# Nanobody substitutions against UPF0102 protein FGL98_13345

The surface this nanobody covers on UPF0102 protein FGL98_13345 combines a β-strand, the end of a helix and the proline-containing loop that follows it. Hydrophobic side chains lie among charged ones.

Target sequence: MTDVSPPAAKEPGAERRRADPRHDLGRRGEETAARYLQSRGLVLIDRNWRCREGEIDIVALDEGADTLVVVEVKTRTSTRFGTPVEAVTPVKAARLRRLASCWLRDHPLGVARVRIDVIGVLAPRGGRPQITHISDVTS

Starting nanobody: QLQLVESGGGLVQAGGSLRLSCTASGSSYYMGWFRQGPGKEREFVASISSSGSFTYYVDSVKGRFTISRDNAKNTLYLQMNSLKSEDTAVYYCAAGVIRNNKVEVHWGKGTRVTVSS

Computed backbone of the complex, before any changes:
């Protein structure tokens, strides 16, 4: 397995776009997901982590199950029907597992398992956010 | 500030055994061992959860190395058996502390292990 770390460089232009509603929506959805995961007893241990193979939205730990949980967050504003779990292909799942392996090589954690979770956040304007949480999408 | 002090390195013949220790100045949640061989990047060796109940090893050391901890003494151990020349490296103790939703990694100064044939 290739062990690759991402460059440390940031893209300042993307972070300075004040009027981008999609950036703000994604950030709000990710915060909603983070709070939800904590309410379910998970310990958040990283967010928005990057390496050469891609990005992980949230890294969490289920201490009781000795499991590292890699979480993909998808945020929508529409009430249209659809679930984020149906969109996780075998290729995408494999990529997320490779990202988890990259993360573990840099952090001194003892875990027995790795799992992939998906959280859909439906964040309609003016309403309460709705969470769809699909655990262990590769099982 | 969390401080980590390793000991127990030395010269040992192939097939032999050595036990490394790492004493931490305070509590930590996760601890592990990393190593850096001559001309190589630092690599993960083993880690253990704060309770001591869960361990993880790189494949090349499974069955030969055992990580353990004594939480009353804030001390981490690495028992290394059936040592090979490729195990020659500086071994570093590391502690992972969860703060502000991130793992902060703290490092010791390292202890040298040399395996001769």
């Amino acid at each position: 397995m290739t062990d690759v770390s991402p460059p440390a460089a940031k893209e300042p232009g993307a972070e300075r776009r004040r009027a981008d509603p999609r950036h703000d929506l994604g950030r709000r959805g990710e915060e909603t997901a983070a709070r939800y995961l904590q309410s379910r007893g998970l310990v958040l241990i990283d967010r928005n982590w990057r390496c050469r193979e891609g990005e992980i939205d949230i890294v969490a730990l289920d201490e009781g199950a000795d499991t590292l949980v890699v979480v993909e967050v998808k945020t929508r504003t529409s009430t249209r029907f659809g679930t984020p779990v149906e969109a996780v292909t075998p290729v995408k799942a494999a990529r997320l597992r490779r990202l988890a392996s990259c993360w573990l090589r840099d952090h001194p954690l003892g875990v027995a398992r790795v799992r992939i979770d998906v959280i859909g956040v439906l964040a309609p304007r003016g309403g309460r956010p709705q969470i769809t949480h699909i655990s262990d999408v590769t099982s | 500030q969390l401080q980590l002090v390793e000991s127990g390195g030395g010269l040992v013949q192939a097939g032999g055994s050595l036990r490394l220790s790492c004493t931490a100045s305070g509590s930590s949640y996760y601890m592990g061992w990393f190593r850096q061989g001559p001309g190589k990047e630092r690599e993960f060796v083993a880690s253990i959860s704060s309770s001591g109940s869960f361990t993880y090893y790189v494949d090349s050391v499974k069955g030969r190395f055992t990580i353990s901890r004594d939480n009353a003494k804030n001390t981490l151990y690495l028992q290394m058996n059936s040592l090979k020349s490729e195990d020659t490296a500086v071994y570093y103790c590391a502690a992972g502390v969860i703060r502000n939703n991130k793992v902060e990694v703290h490092w010791g100064k390292g202890t040298r292990v040399t395996v001769s044939s």

All structures and binding outcomes here come from computational prediction, and none has been measured experimentally. Residues are numbered sequentially along each chain, without an antibody numbering scheme. Every substitution is in the binder, and each variant is compared with its parent, the best design so far.

## Y30→I + I48→S

Binder Y30 rests against target L109, while binder I48 grazes target G110. What happens with isoleucine and serine in their respective places?

Prediction: The modelled interaction gets much weaker, and no reliable pose emerges. Losing the ring may cost packing, and serine may loosen the nanobody's core, but the two effects cannot be separated.

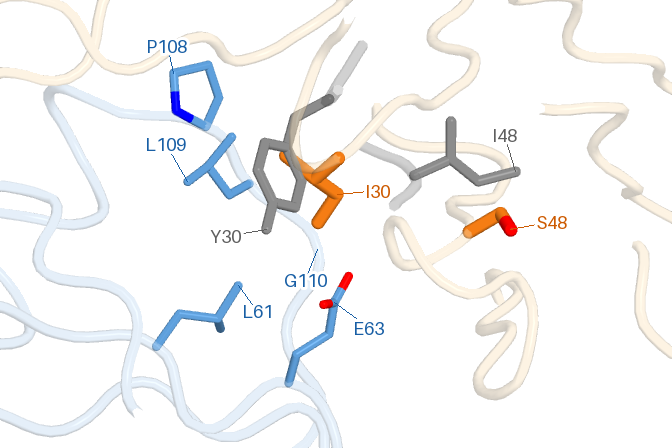
Y30→I + I48→S, with old side chains in gray, new ones in orange, and target L61, E63, P108, L109 and G110 in blue. Each close-up shows one of several predicted models, with close polar atoms joined by dashes; the text goes by what most predictions agree on, which may be fewer bonds.

## F54→H

Binder F54 lies against the acidic target residue D66. How does histidine compare?

Prediction: Predicted affinity increases greatly, and this variant becomes the parent. H54 keeps the packing and adds a hydrogen bond to D66, while binder F34 gains contact with target H107. A polar ring plausibly suits the aspartate in this pose.

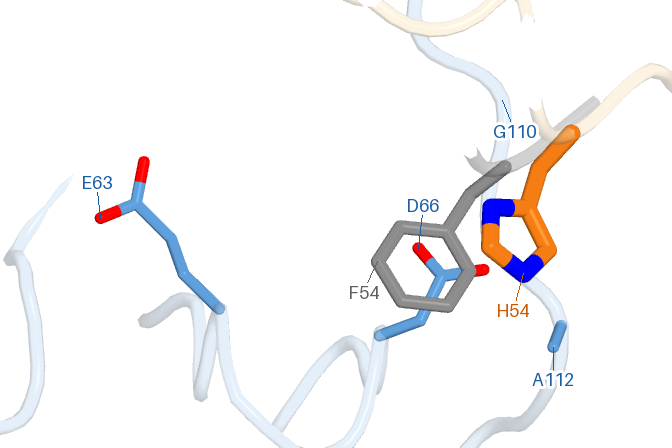
F54→H beside target E63, D66, G110 and A112.

## N101→L

Binder N101 contacts target L44 and forms a backbone hydrogen bond with D46 on the same strand. Can leucine take its place?

Prediction: The substitution is predicted to be highly damaging, leaving the binder without a dependable placement. Although leucine has the same backbone groups, asparagine may support the loop shape that aligns them with the strand.

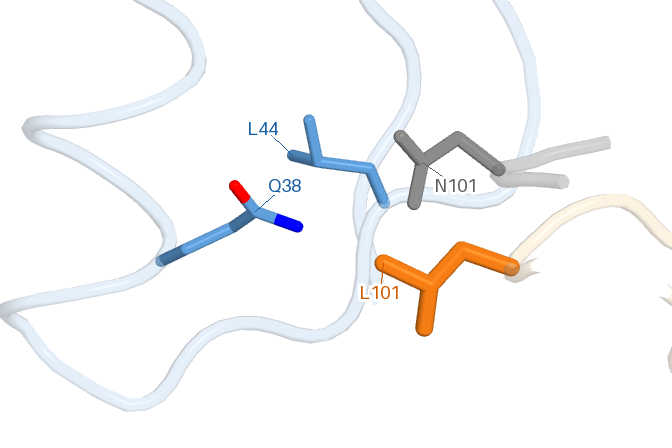
N101→L laid onto the parent's pose, near target Q38 and L44.

## Y30→T

In the current parent, binder Y30 touches target L61 and L109 and hydrogen-bonds to target E63. Does threonine, which also has a hydroxyl, do the same job?

Prediction: Threonine is expected to reduce affinity sharply. The complex cannot be modelled with confidence, probably because this short side chain cannot both cover the leucines and reach the glutamate.

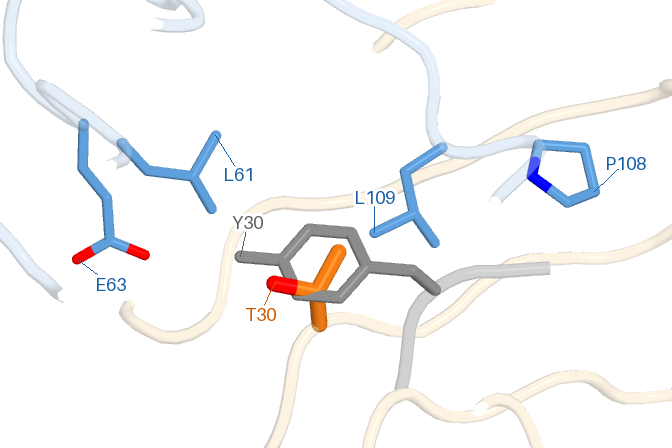
Y30→T with target L61, E63, P108 and L109.

## Y30→H + A95→G

Binder Y30 spans target L61, E63 and L109, and binder A95 brushes target P108. What follows from pairing histidine at 30 with glycine at 95?

Prediction: The predicted effect is strongly negative. H30 retains only L109, G95 has no consistent target contact, and binder F34 loses target H107. The smaller ring seems to lack tyrosine's reach, though the glycine may also contribute.

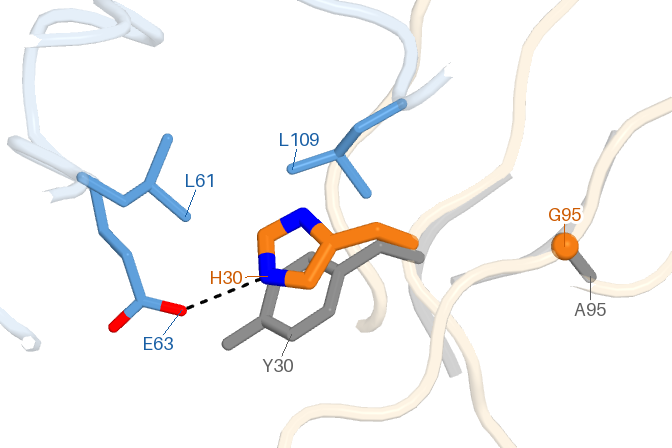
Y30→H + A95→G near target L61, E63 and L109, with the parent laid onto the new pose.

## V103→Y

Binder V103 pairs its backbone with target I45 and nestles against target I45 and H107. What does the larger tyrosine do here?

Prediction: Predicted affinity decreases steeply. Y103 keeps those contacts, adds packing with target W103 and P108, and hydrogen-bonds to the P108 backbone. However, the pose shifts, binder N101 loses its backbone bond to target D46, and binder F34 leaves target H107. The ring appears to gain local contacts at the expense of the wider fit.

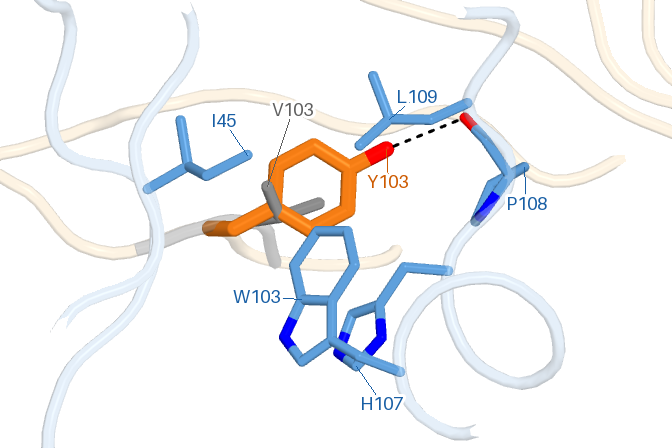
V103→Y among target I45, W103, H107, P108 and L109.

## S47→E

Binder S47 sits against target L109 and hydrogen-bonds to the backbone of target G110. How does glutamate fare at this framework position?

Prediction: The modelled interaction becomes far weaker, with no trustworthy pose. A long, charged side chain probably cannot fit where serine approaches the target loop so closely.

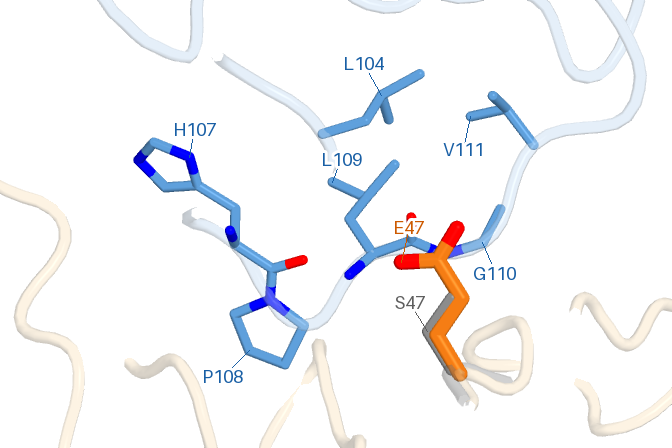
S47→E laid onto the parent's pose, with target L104 and H107 through V111.

## K102→F

Binder K102 forms a salt bridge with target D46. What is the effect of exchanging it for phenylalanine?

Prediction: This is expected to reduce affinity greatly. The salt bridge disappears and the pose moves. F102 makes a backbone bond with target I45, and binder Y56 reaches target L104. Binder N101 switches its backbone bond from target D46 to L44 and loses its packing on L44. The charge pair may therefore help keep the loop in register along the strand.

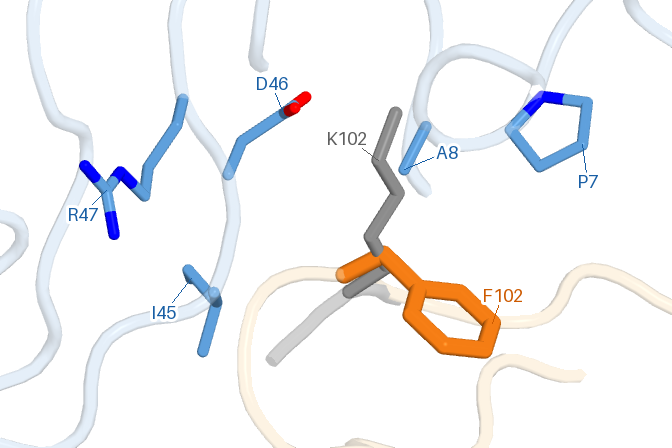
K102→F with target P7, A8, I45, D46 and R47.

## A94→I + K102→Y

Binder A94 touches target P108, and binder K102 pairs with the charge of target D46. What if they become isoleucine and tyrosine?

Prediction: The pair is predicted to be severely damaging, and the binding arrangement becomes uncertain. Tyrosine cannot form the salt bridge and isoleucine may crowd the proline, so either could be responsible.

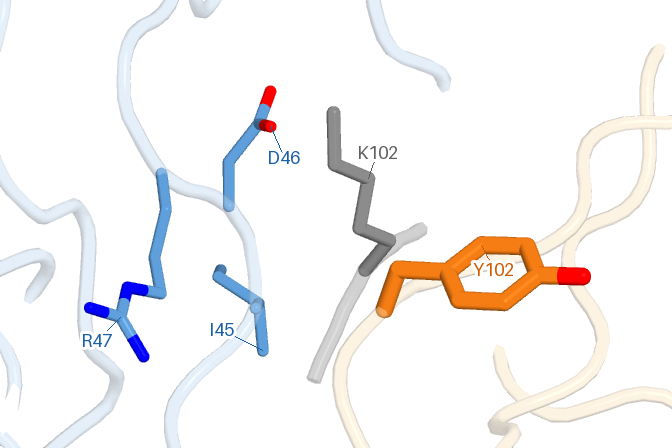
K102→Y laid onto the parent's pose, beside target I45, D46 and R47.

## V105→P

Binder V105 leans on target H107 and P108. Can proline, similar in size, stand in?

Prediction: Predicted affinity falls a long way. P105 only skims target D106 and P108, although binder K102 gains packing with target D46. Proline's constrained backbone and ring probably cannot present the surface that valine does.

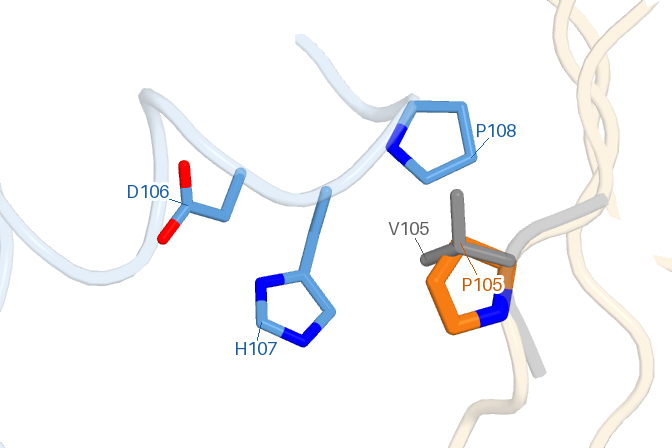
V105→P next to target D106, H107 and P108.

## G96→Y

Binder G96 makes only glancing contact with target P108. What comes of adding a tyrosine side chain?

Prediction: The predicted effect is large and negative, with no convincing docked structure. Light contact need not mean spare room, and the ring may collide with the target or distort the binder's loop.

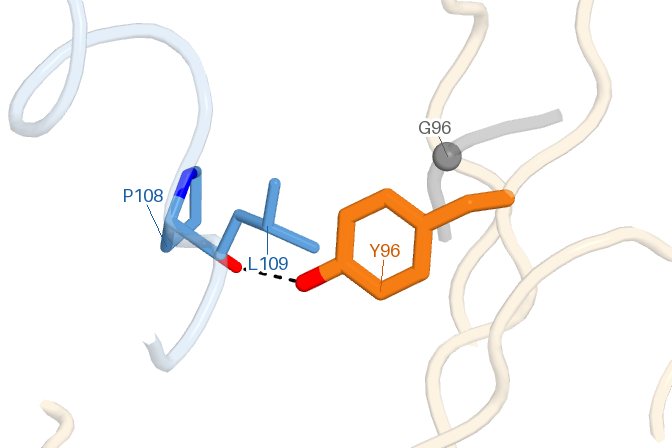
G96→Y near target P108 and L109.

## Y29→G + V103→L

Binder Y29 has no persistent target contact, while binder V103 touches target I45 and H107 and bonds to the I45 backbone. How do glycine at 29 and leucine at 103 perform together?

Prediction: The combination is expected to enhance affinity, and both substitutions pass into the new parent. G29 still makes no steady contact. L103 keeps the backbone bond and the H107 contact, while trading packing on I45 for target W103. Leucine may fill this hydrophobic patch without tyrosine's bulk, but an indirect contribution from G29 is also possible.

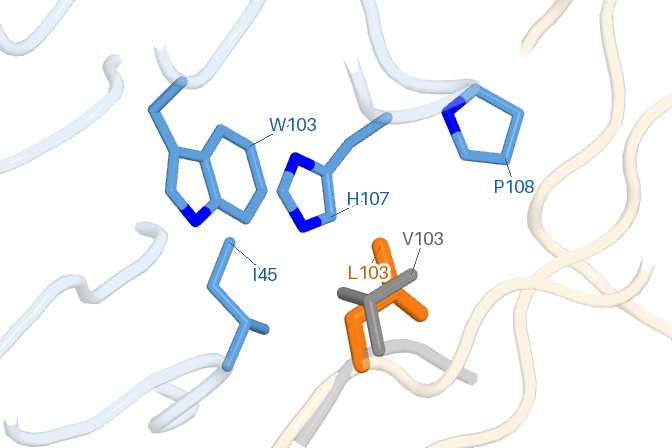
V103→L among target I45, W103, H107 and P108.

## G96→S

Binder G96 still just brushes target P108. What does a side chain as small as serine do?

Prediction: The modelled interaction weakens greatly. S96 touches P108 just as lightly, and binder F34 loses a contact with target D106. These changes hardly explain so large an effect. Together with the tyrosine result, it suggests a need for glycine's size or backbone freedom.

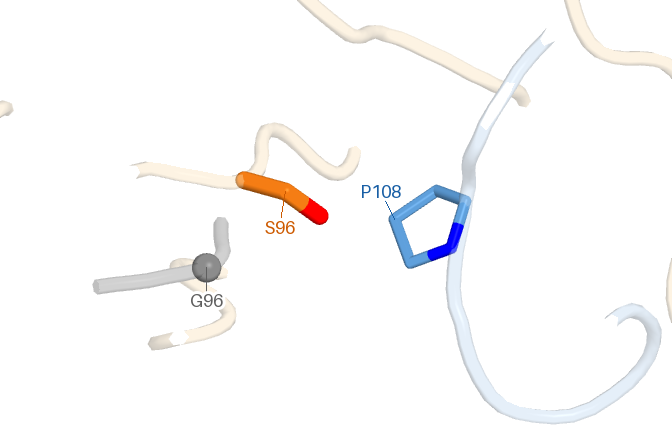
G96→S beside target P108.

## Y56→H + L103→Y

Binder Y56 grazes target G110 and V111. Binder L103 contacts target W103 and H107 and pairs with the target I45 backbone. What results from histidine at 56 and tyrosine at 103?

Prediction: Predicted affinity decreases sharply, and no pose is well defined. This agrees with the earlier suggestion that tyrosine is too bulky at 103, although H56 may share the responsibility.

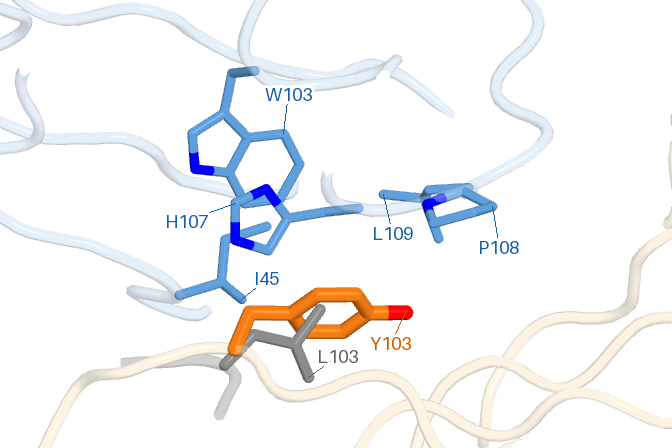
L103→Y with target I45, W103, H107, P108 and L109.

## A94→L

Binder A94 meets target P108 with only a methyl group for a side chain. How does leucine's larger hydrophobic surface compare?

Prediction: Leucine is predicted to be very damaging, and the binder cannot be placed reliably. Space beside the proline seems tight, which would also fit the variant containing isoleucine here.

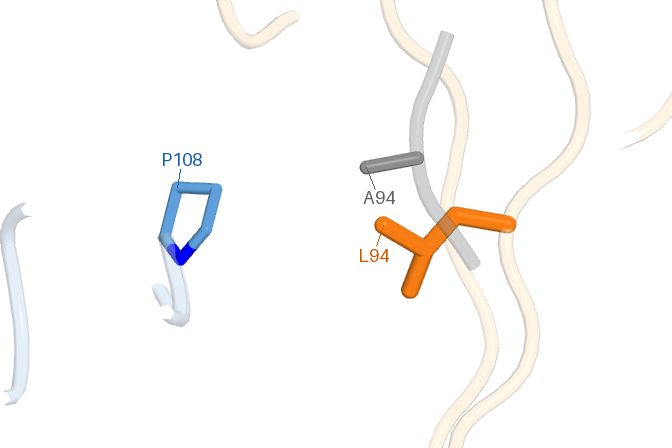
A94→L next to target P108.

## H54→F

In this parent, binder H54 has only marginal contact with target D66. What happens on returning to phenylalanine?

Prediction: The reversal is predicted to be advantageous and is kept. F54 lies against target D66 and A112, binder Y56 gains target R105, and binder L103 gains target L109. Histidine's earlier advantage may have depended on its hydrogen bond to D66, which this parent lacks.

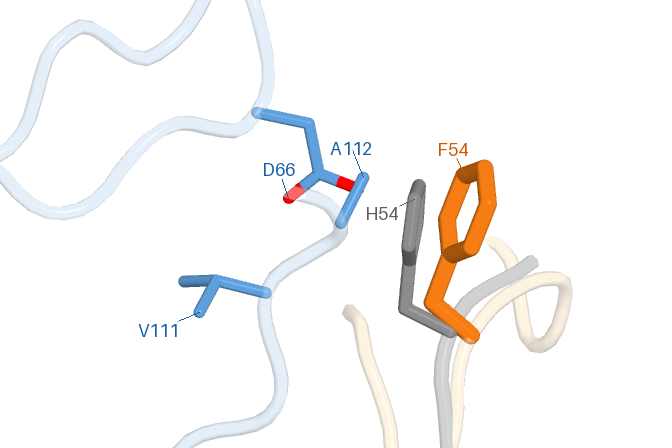
H54→F near target D66, V111 and A112, with the parent laid onto the new pose.

## The design with Y29→G + V103→L

The last variant is the best overall. It differs from the start only by Y29→G + V103→L, yet its modelled interaction is far stronger.

Final sequence: QLQLVESGGGLVQAGGSLRLSCTASGSSGYMGWFRQGPGKEREFVASISSSGSFTYYVDSVKGRFTISRDNAKNTLYLQMNSLKSEDTAVYYCAAGVIRNNKLEVHWGKGTRVTVSS

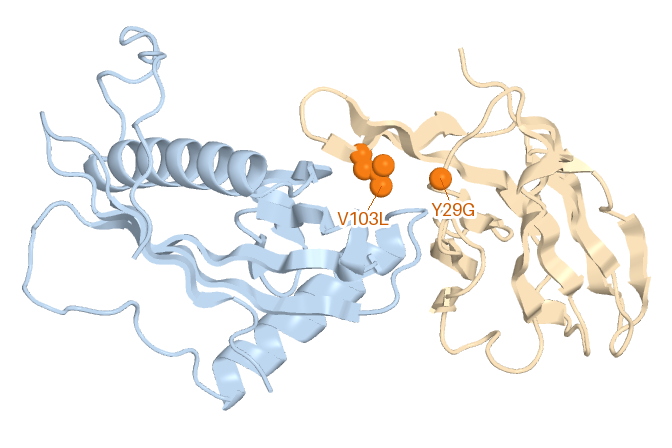
The whole final complex, with the target in pale blue, the binder in pale orange, and Y29→G + V103→L as orange spheres.

The predictions favor a binder that fits closely around target P108 and L109. Binder F34, A94 and V105 pack against the proline, and the small, polar S47 bonds to the loop's backbone. Tyrosine is preferred at binder 30, where it reaches target L61, L109 and E63 together.

Along the target strand, they favor backbone pairing through binder N101 and L103, with a positive K102 opposite target D46. Position 103 suits a medium aliphatic side chain, though leucine is tested only alongside G29. At binder 54, the preference for histidine or phenylalanine depends on the rest of the design.

They argue against enlarging binder A94 or G96, shortening Y30, or introducing glutamate at 47, leucine at 101, an aromatic ring at 102 or 103, or proline at 105.